The starting design is a nanobody (VHH) that sits with all three CDR loops against the ascorbate-specific PTS system EIIA component from Vibrio.

Target sequence: MNNESQVASLFGKRIKYSDVKLSWDDALEQSIAMLQHDGIVNQHYIEAIRSVTDEIGPYYILTDDLAMPHARPDEGVIAGQGGLSLLICHSPVRFDQEHSAVRAFIGLAAGDSEQHVLTISNLMNWLDSDDAMEKLLSVQNQSELERLVESA

Starting nanobody: QVQLVESGGGSVQAGGSLRLSCAASGKTFSKPDMGWFRQAPGKEREGVAALHRSIGRTYYADSVKGRFTVSLDNAKNTVYLQMNSLKPEDTALYYCAAVIIFGGYTLSDVVAYYWGQGTQVTVSA

Computed backbone of the complex, before any changes:
């Protein structure tokens, strides 16, 4: 239980597949809204992400196809809360023409420094395992996405 | 899986210089953001420098600013730490790490998720 289900439990039911083309801000908002809806973050969290992005650019684009929106725990994560959200976009989303297009948005909230490290380590290990990114980008609908994450 | 291979450690007298290298390779995250950390005997591991590839930003611990420089060779997928004006206090095991840089402002915002094996740097008085 400790291995595969730990990543799935971090996502909870905050998993969404989008058939429609989204703007960058729409994708960011949908990714963070799932965390806010579950009471993991408050409204200041997305404001913090936007503020840092305005100052230094899209710091949360990690690789081709992957962005991991996040801010500091003290910028809107609810005390004792943490988790992930997953938005997979059928159509790639661009911040601008100078940055990689993104199909996977993983919203990240962690309540403290130790939870941050563990959450990030578990997530990155999963994404590097068994072609997980290729599988995520191959799903065609919500049901396939949910099954993939739950079988992770 | 990201693989990180450090090299370039050794012994040097105070005031000397060393250059550490960290070659990164991997399937999914072959070009991660990178950080250098160090651990002196009896102390906790601390951040030294970091490089945020996507926005071209570098970060340094106050204790090394002006003396250490992090740089990147994209063609070799290798990050370097140029260490000048070395002091005995810089003696430590130096680790290369793949990192996420939260908030984008300081080294306290850097979280390592893959670690190299480390390379020893010894600075004699």
């Amino acid at each position: 239980m400790n291995n595969e289900s730990q990543v799935a439990s971090l996502f909870g039911k905050r998993i969404k597949y989008s058939d429609v083309k989204l703007s960058w801000d729409d994708a960011l908002e949908q990714s963070i809204a799932m965390l806010q809806h579950d009471g993991i973050v408050n409204q200041h969290y997305i404001e913090a992400i936007r503020s840092v992005t305005d100052e230094i650019g899209p710091y949360y684009i990690l690789t081709d196809d992957l962005a991991m929106p996040h801010a500091r725990p003290d910028e809107g994560v609810i005390a004792g809360q943490g988790g992930l959200s997953l938005l997979i976009c059928h159509s790639p989303v661009r911040f601008d023409q100078e940055h990689s297009a993104v199909r996977a948005f993983i919203g990240l909230a962690a309540g403290d420094s130790e939870q941050h490290v563990l959450t990030i380590s578990n997530l990155m290990n999963w994404l590097d395992s068994d072609d997980a990114m290729e599988k995520l980008l191959s799903v065609q609908n919500q049901s396939e996405l949910e099954r993939l994450v739950e079988s992770a | 899986q990201v693989q990180l291979v450090e090299s370039g450690g050794g012994s040097v007298q105070a005031g000397g210089s060393l250059r550490l290298s960290c070659a990164a390779s991997g399937k999914t995250f072959s070009k991660p953001d990178m950080g250098w950390f160090r651990q002196a005997p009896g102390k906790e591991r601390e951040g030294v420098a970091a490089l945020h590839r996507s926005i071209g930003r570098t970060y340094y611990a106050d204790s090394v600013k002006g003396r250490f420089t992090v740089s990147l060779d994209n063609a070799k997928n290798t990050v370097y730490l140029q260490m000048n004006s070395l002091k005995p206090e810089d003696t430590a095991l130096y680790y290369c790490a793949a990192v996420i840089i939260f908030g984008g402002y300081t080294l306290s915002d850097v979280v390592a998720y893959y670690w190299g094996q480390g390379t020893q740097v010894t600075v004699s008085a």

Numbering runs sequentially along each chain, without an antibody scheme. In CDR1, F29 rests among target T63, L66, L127 and D128. In CDR2, I55 covers target I56 through Y59. In CDR3, I100 and F102 occupy a largely hydrophobic patch around target M68, L108 and I120. All structures and effects on binding here are computed from predicted complexes, with nothing measured.

The first design combines R57V, Y105S, V111L and Y113S. Beforehand, Y105 touches target V52 and hydrogen-bonds to E55, while V111 and Y113 cover target V117, I120 and M124. The predicted effect on binding is negative, so the start remains the current lead. S105 meets target R72 instead, and L111 and S113 only graze the surface. Serine is probably too short to replace either tyrosine's contacts.

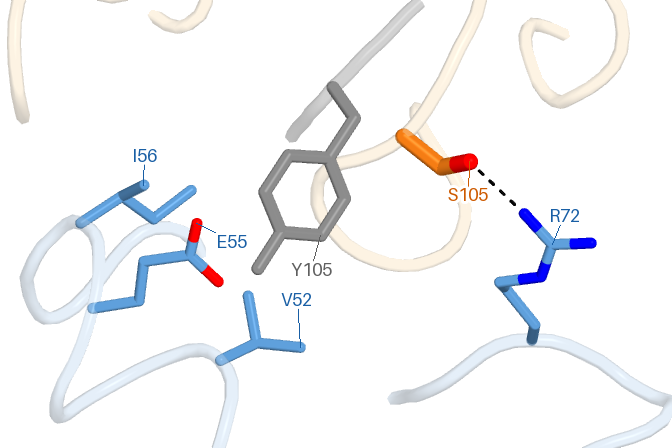
Y105S beside target V52, E55, I56 and R72, with the old side chain gray, the new one orange and target residues blue. The close-ups each come from a single predicted structure, whose polar contacts are dashed; a bond that most other predictions lack is treated as absent in the text.

The next design carries F29L, D33N, I100F and Y114F. F29 starts beside target L66 and L127, I100 touches target L62, M68 and I120, Y114 hydrogen-bonds to target D128, and D33 has no regular partner. The set leaves the nanobody a stronger predicted binder and becomes the current lead. F100 adds target H70 and L108, L29 trades target L66 for M124, and F114 loses the hydrogen bond. The ring at 100 may fill its patch better, though its contribution is not isolated.

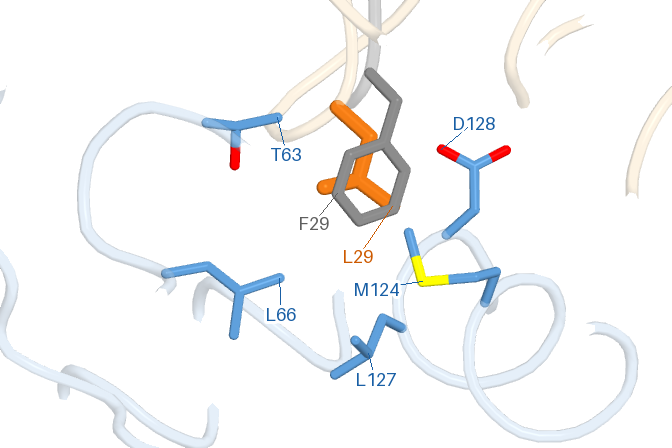
F29L among target T63, L66, M124, L127 and D128.

G104L adds a side chain where glycine only brushes target I56 and Y59. Against the current lead, it is predicted to be weaker. L104 reaches target V52 and I56, but binder S54 loses its contacts with target P58, I61 and H99. The added bulk may displace neighbouring CDR2.

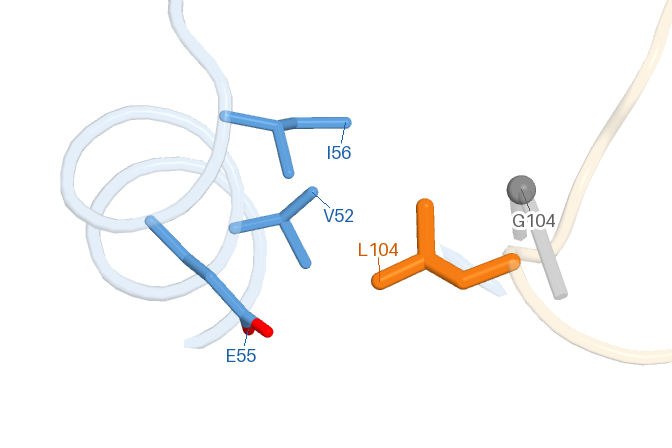
G104L near target V52, E55 and I56, with the old binder laid onto the new pose.

T28I, L29W and G103D come together. T28 touches target M133, L29 lies against target T63, M124, L127 and D128, and the G103 backbone bonds to target H70. The computed effect on binding is negative. D103 gains a salt bridge to target R72, but I28 disengages and W29 touches only target T63 and M133. Tryptophan may be too large for this site.

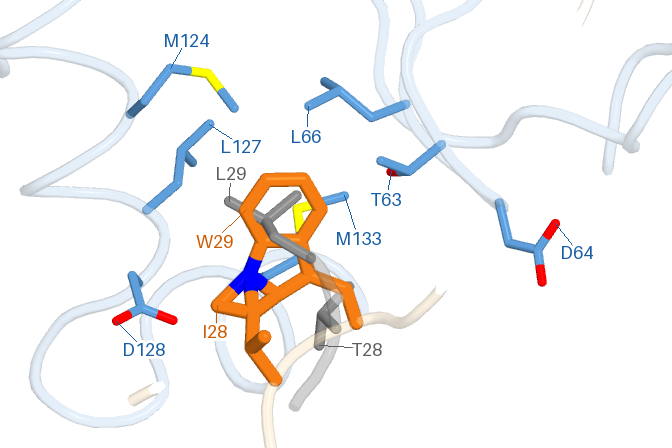
L29W and T28I near target T63, M124, L127, D128 and M133.

I55V trims one carbon from the side chain covering target I56 through Y59. It leaves the nanobody a weaker predicted binder. V55 keeps the same partners, while binder S54 loses target I61 and binder Y105 loses target V52. Isoleucine's exact shape may help seat the surrounding loops.

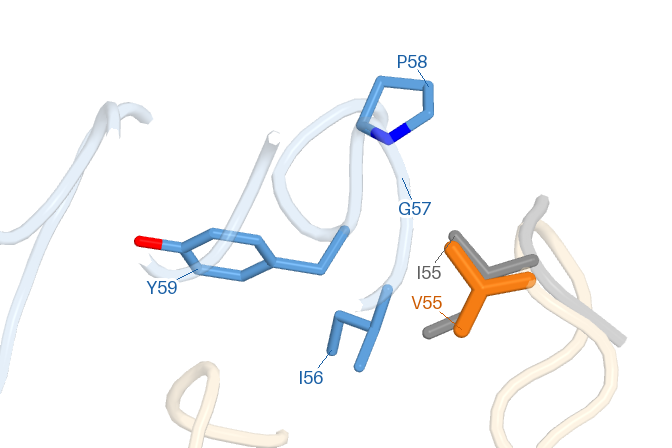
I55V against target I56, G57, P58 and Y59.

F102Y adds a hydroxyl to a ring touching target H70 through P73, L108 and H116. Compared with the current lead, it is predicted to be stronger, and it is carried forward. Y102 hydrogen-bonds to the backbone of target A71, and binder N33 gains a backbone bond with target L62. Tyrosine probably helps by adding a polar anchor while preserving most of the ring's packing.

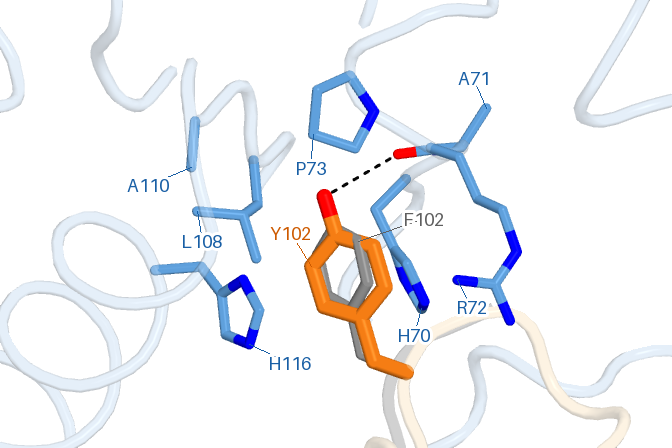
F102Y among target H70, A71, R72, P73 and H116.

Another design combines L29K, F100Y and the reversion Y102F. L29 nestles against target M124, L127 and M133, F100 covers target L62 and M68, and Y102 bonds to target A71. The predicted effect on binding is strongly negative. Y100 gains a hydrogen bond to target H70, but F102 forfeits its own and K29 comes away from the target. A charge at the largely nonpolar site of position 29 is a plausible cause, among others.

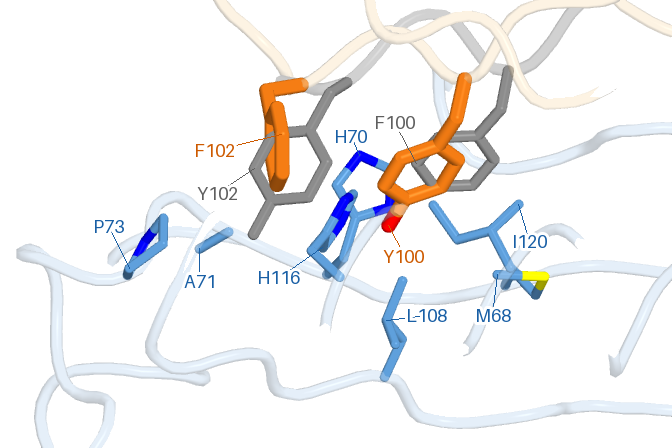
F100Y and Y102F near target M68, H70, A71, L108 and I120.

L29F alone restores the starting residue where leucine fits against the target and bonds through its backbone to target T63 and D64. It leaves the nanobody a weaker binder in the prediction. F29 loses those bonds and target M133, and binder K31 and N33 lose backbone bonds too. In this setting, the ring seems to shift CDR1.

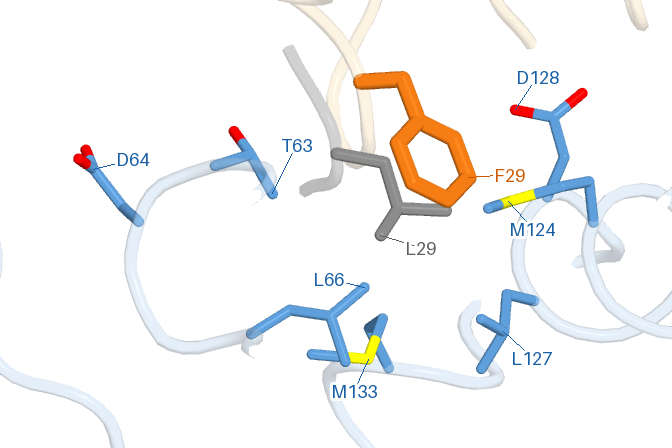
L29F beside target T63, D64, M124, L127 and M133.

I55L, R57H, I101F and Y113L span two loops. I55 and R57 both touch target I56, I101 skims target H70, and Y113 covers target L62, I120 and M124. Relative to the current lead, modelled binding is weaker. F101 gains a backbone bond to target H70, but L55 and H57 loosen from target I56, and L113 gives up target L62 and M124. Thinner hydrophobic coverage may be responsible.

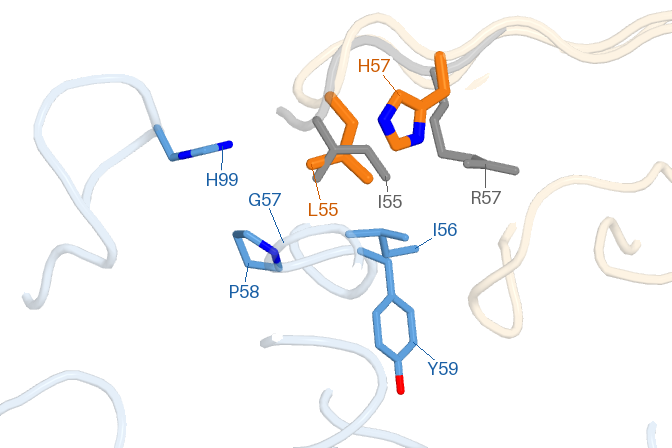
I55L and R57H near target I56, G57, P58 and Y59.

K31F, I55L and G103L alter all three loops. The K31 backbone bonds to target T63 and D64, I55 covers the stretch around target P58, and the G103 backbone bonds to target H70. The expected effect on binding is strongly negative. L103 gains contacts around target H70, yet F31 detaches and binder T28 and L29 lose hydrophobic partners. New CDR3 packing apparently cannot offset a loosened CDR1.

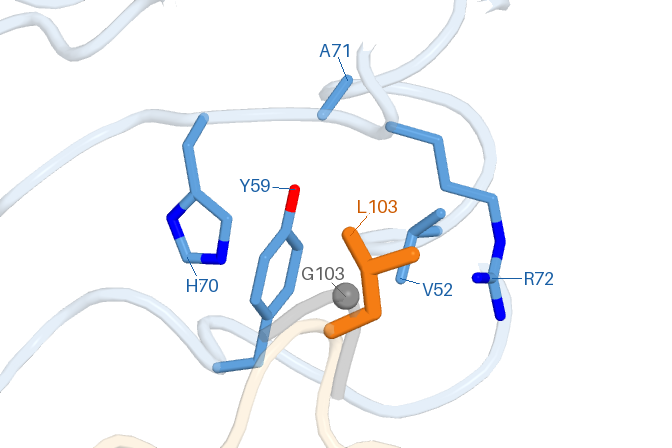
G103L among target V52, Y59, H70, A71 and R72.

L29F returns, now with H52I and Y105R. L29 occupies the site by target L127, H52 bonds to the backbone of target Y59, and Y105 lies on target V52, E55 and I56. The trio leaves the nanobody a stronger predicted binder and becomes the current lead. R105 forms a salt bridge with target E55, I52 stays against target Y59, and F29 reaches target L66. Binder T28 gains hydrogen bonds to target T63 and L127. Since L29F alone fares worse, the benefit likely depends on one or both companions, perhaps through the new charge pair.

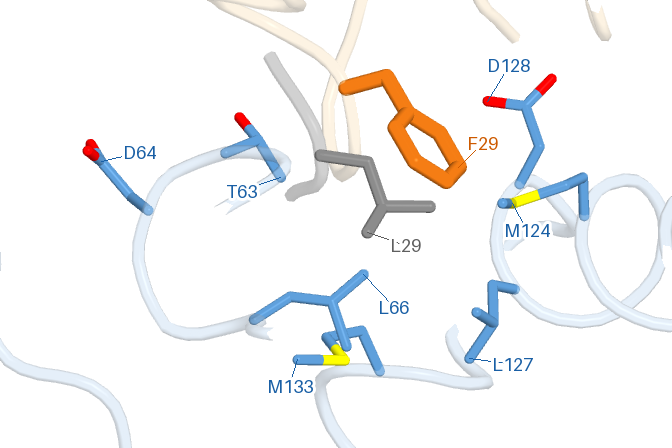
L29F among target T63, L66, M124, L127 and D128.

F29Y, P32R and F114E follow. F29 sits by target L66 and L127, P32 brushes target L62 and T63, and F114 now touches target M124 and D128. The computed effect on binding is strongly negative. R32 pairs with target D128, but Y29 leaves its site and E114 makes little contact. The site at 29 may not accommodate a hydroxyl, and target D128 may repel the glutamate.

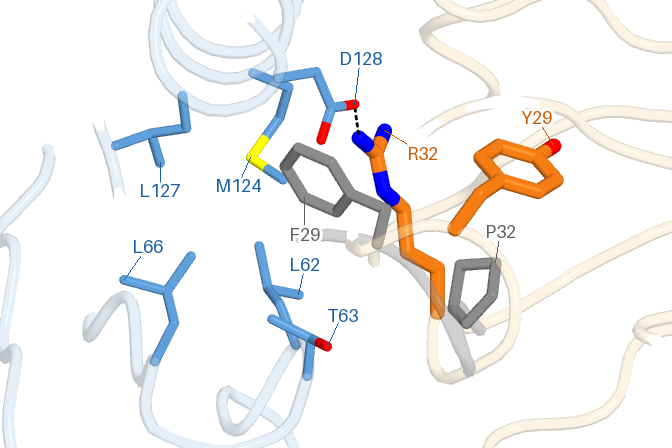
F29Y and P32R near target L62, T63, M124, L127 and D128.

The next set is G56S, F100L, Y102P and F114Y. G56 has no lasting contact, F100 and Y102 share target H70 and L108, and F114 rests on target M124 and D128. Against the current lead, predicted binding is weaker. Y114 bonds to target D128, but L100 and P102 both lose target L108, and P102 cannot keep the hydrogen bond Y102 now makes to target H116. Smaller side chains probably underfill the patch.

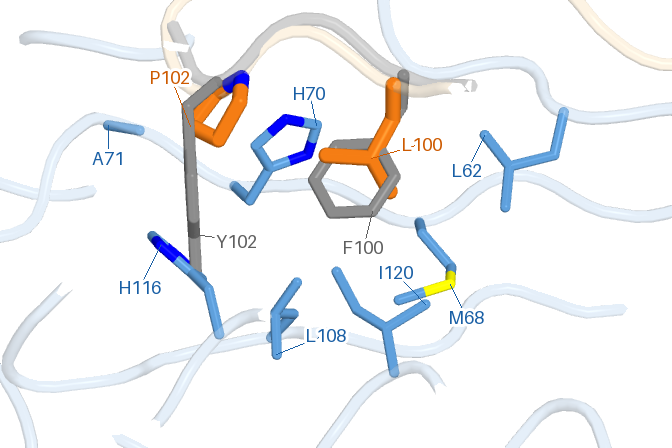
Y102P and F100L near target M68, H70, L108, H116 and I120.

S30R, S54R and Y102D introduce three charges. S30 skims target T63, S54 bonds to target P58 and H99, and Y102 touches target H70, L108, A110 and H116. They leave the nanobody a weaker predicted binder. R54 swaps its bonds for new ones, including a salt bridge to target D64, while D102 keeps only the bond to target H116. Polar contacts seem a poor replacement for the ring's packing.

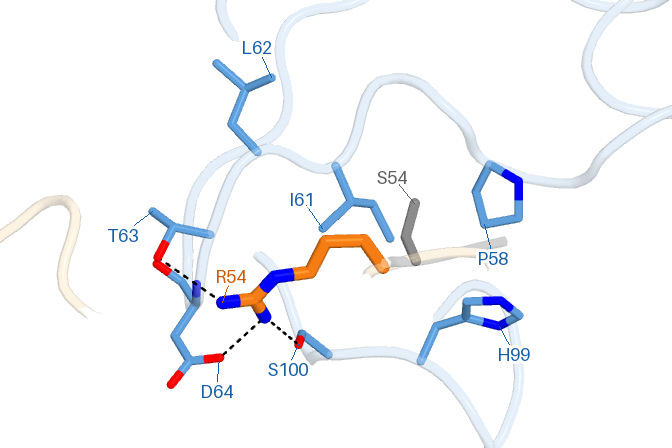
S54R near target P58, I61, T63, D64, H99 and S100.

Y59F removes the hydroxyl from the binder's own Y59, which only grazes target I56. The predicted effect on binding is strongly negative. F59 has no stable partner, and contacts slip elsewhere, including binder I52 with target Y59 and binder T28 with target L127. The local contacts do not explain so large a drop, though the hydroxyl might support the nanobody's loop structure.

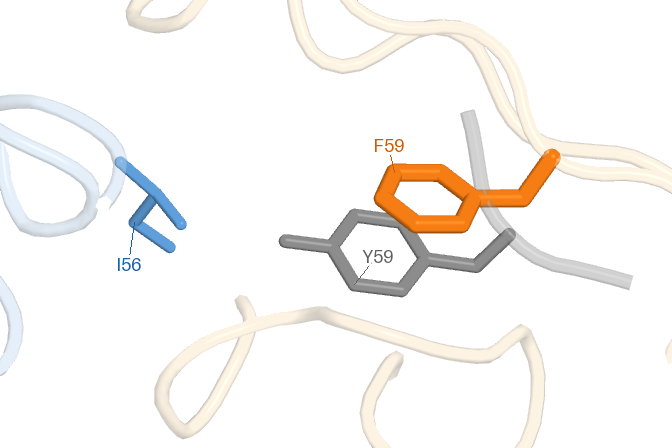
Binder Y59F near target I56.

F29H, G104M, T106R and D109Q are combined. F29 fills the site by target L66 and L127, D109 forms a salt bridge with target R72, and G104 and T106 make little or no contact. Compared with the current lead, computed binding is far weaker. H29 disengages, Q109 loses the salt bridge, and M104 and R106 add little. Polarity at 29 and the missing charge at 109 may both contribute.

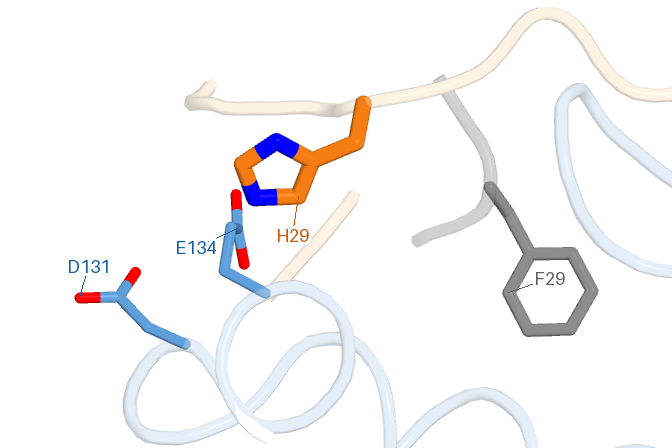
F29H with target D131 and E134, the old binder laid onto the new pose.

The best design overall is the one produced by L29F, H52I and Y105R, and it is predicted to bind far better than the start. With F29 restored, its net substitutions are D33N, H52I, I100F, F102Y, Y105R and Y114F.

Final nanobody: QVQLVESGGGSVQAGGSLRLSCAASGKTFSKPNMGWFRQAPGKEREGVAALIRSIGRTYYADSVKGRFTVSLDNAKNTVYLQMNSLKPEDTALYYCAAVFIYGGRTLSDVVAYFWGQGTQVTVSA

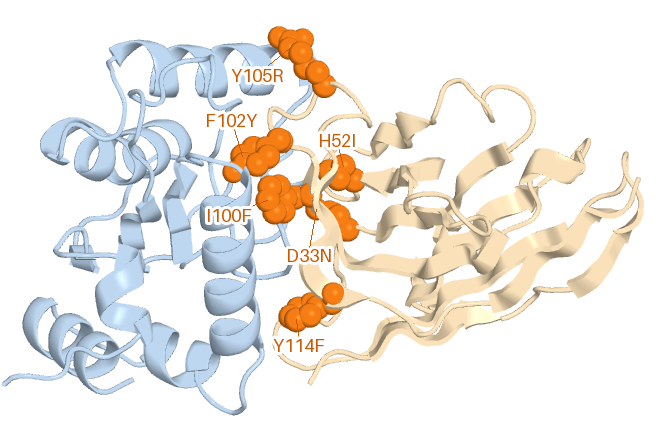
The whole final complex, target pale blue and binder pale orange, with side chains that differ from the start as orange spheres.

For this target, the predictions favor a hydrophobic anchor in each loop. In CDR1 that is phenylalanine or leucine at 29, depending on the other substitutions, against target M124 and L127. In CDR2 it is isoleucine at 55, over target I56 through Y59. In CDR3 it is the aromatic pair F100 and Y102 around target H70 and L108, where the hydroxyl at 102 is the only gain shown in isolation. At the edges, the favored design matches charges: binder R105 with target E55, binder D109 with target R72, and binder K27 with target D131 and E134.

The predictions also favor keeping binder Y59 and G104, despite their sparse contacts. Evidence from combined substitutions argues against polar or oversized residues at 29, small ones at 100, 102 and 113, and side chains at 103. New contacts that come at the cost of CDR1's hold on the target are generally best avoided.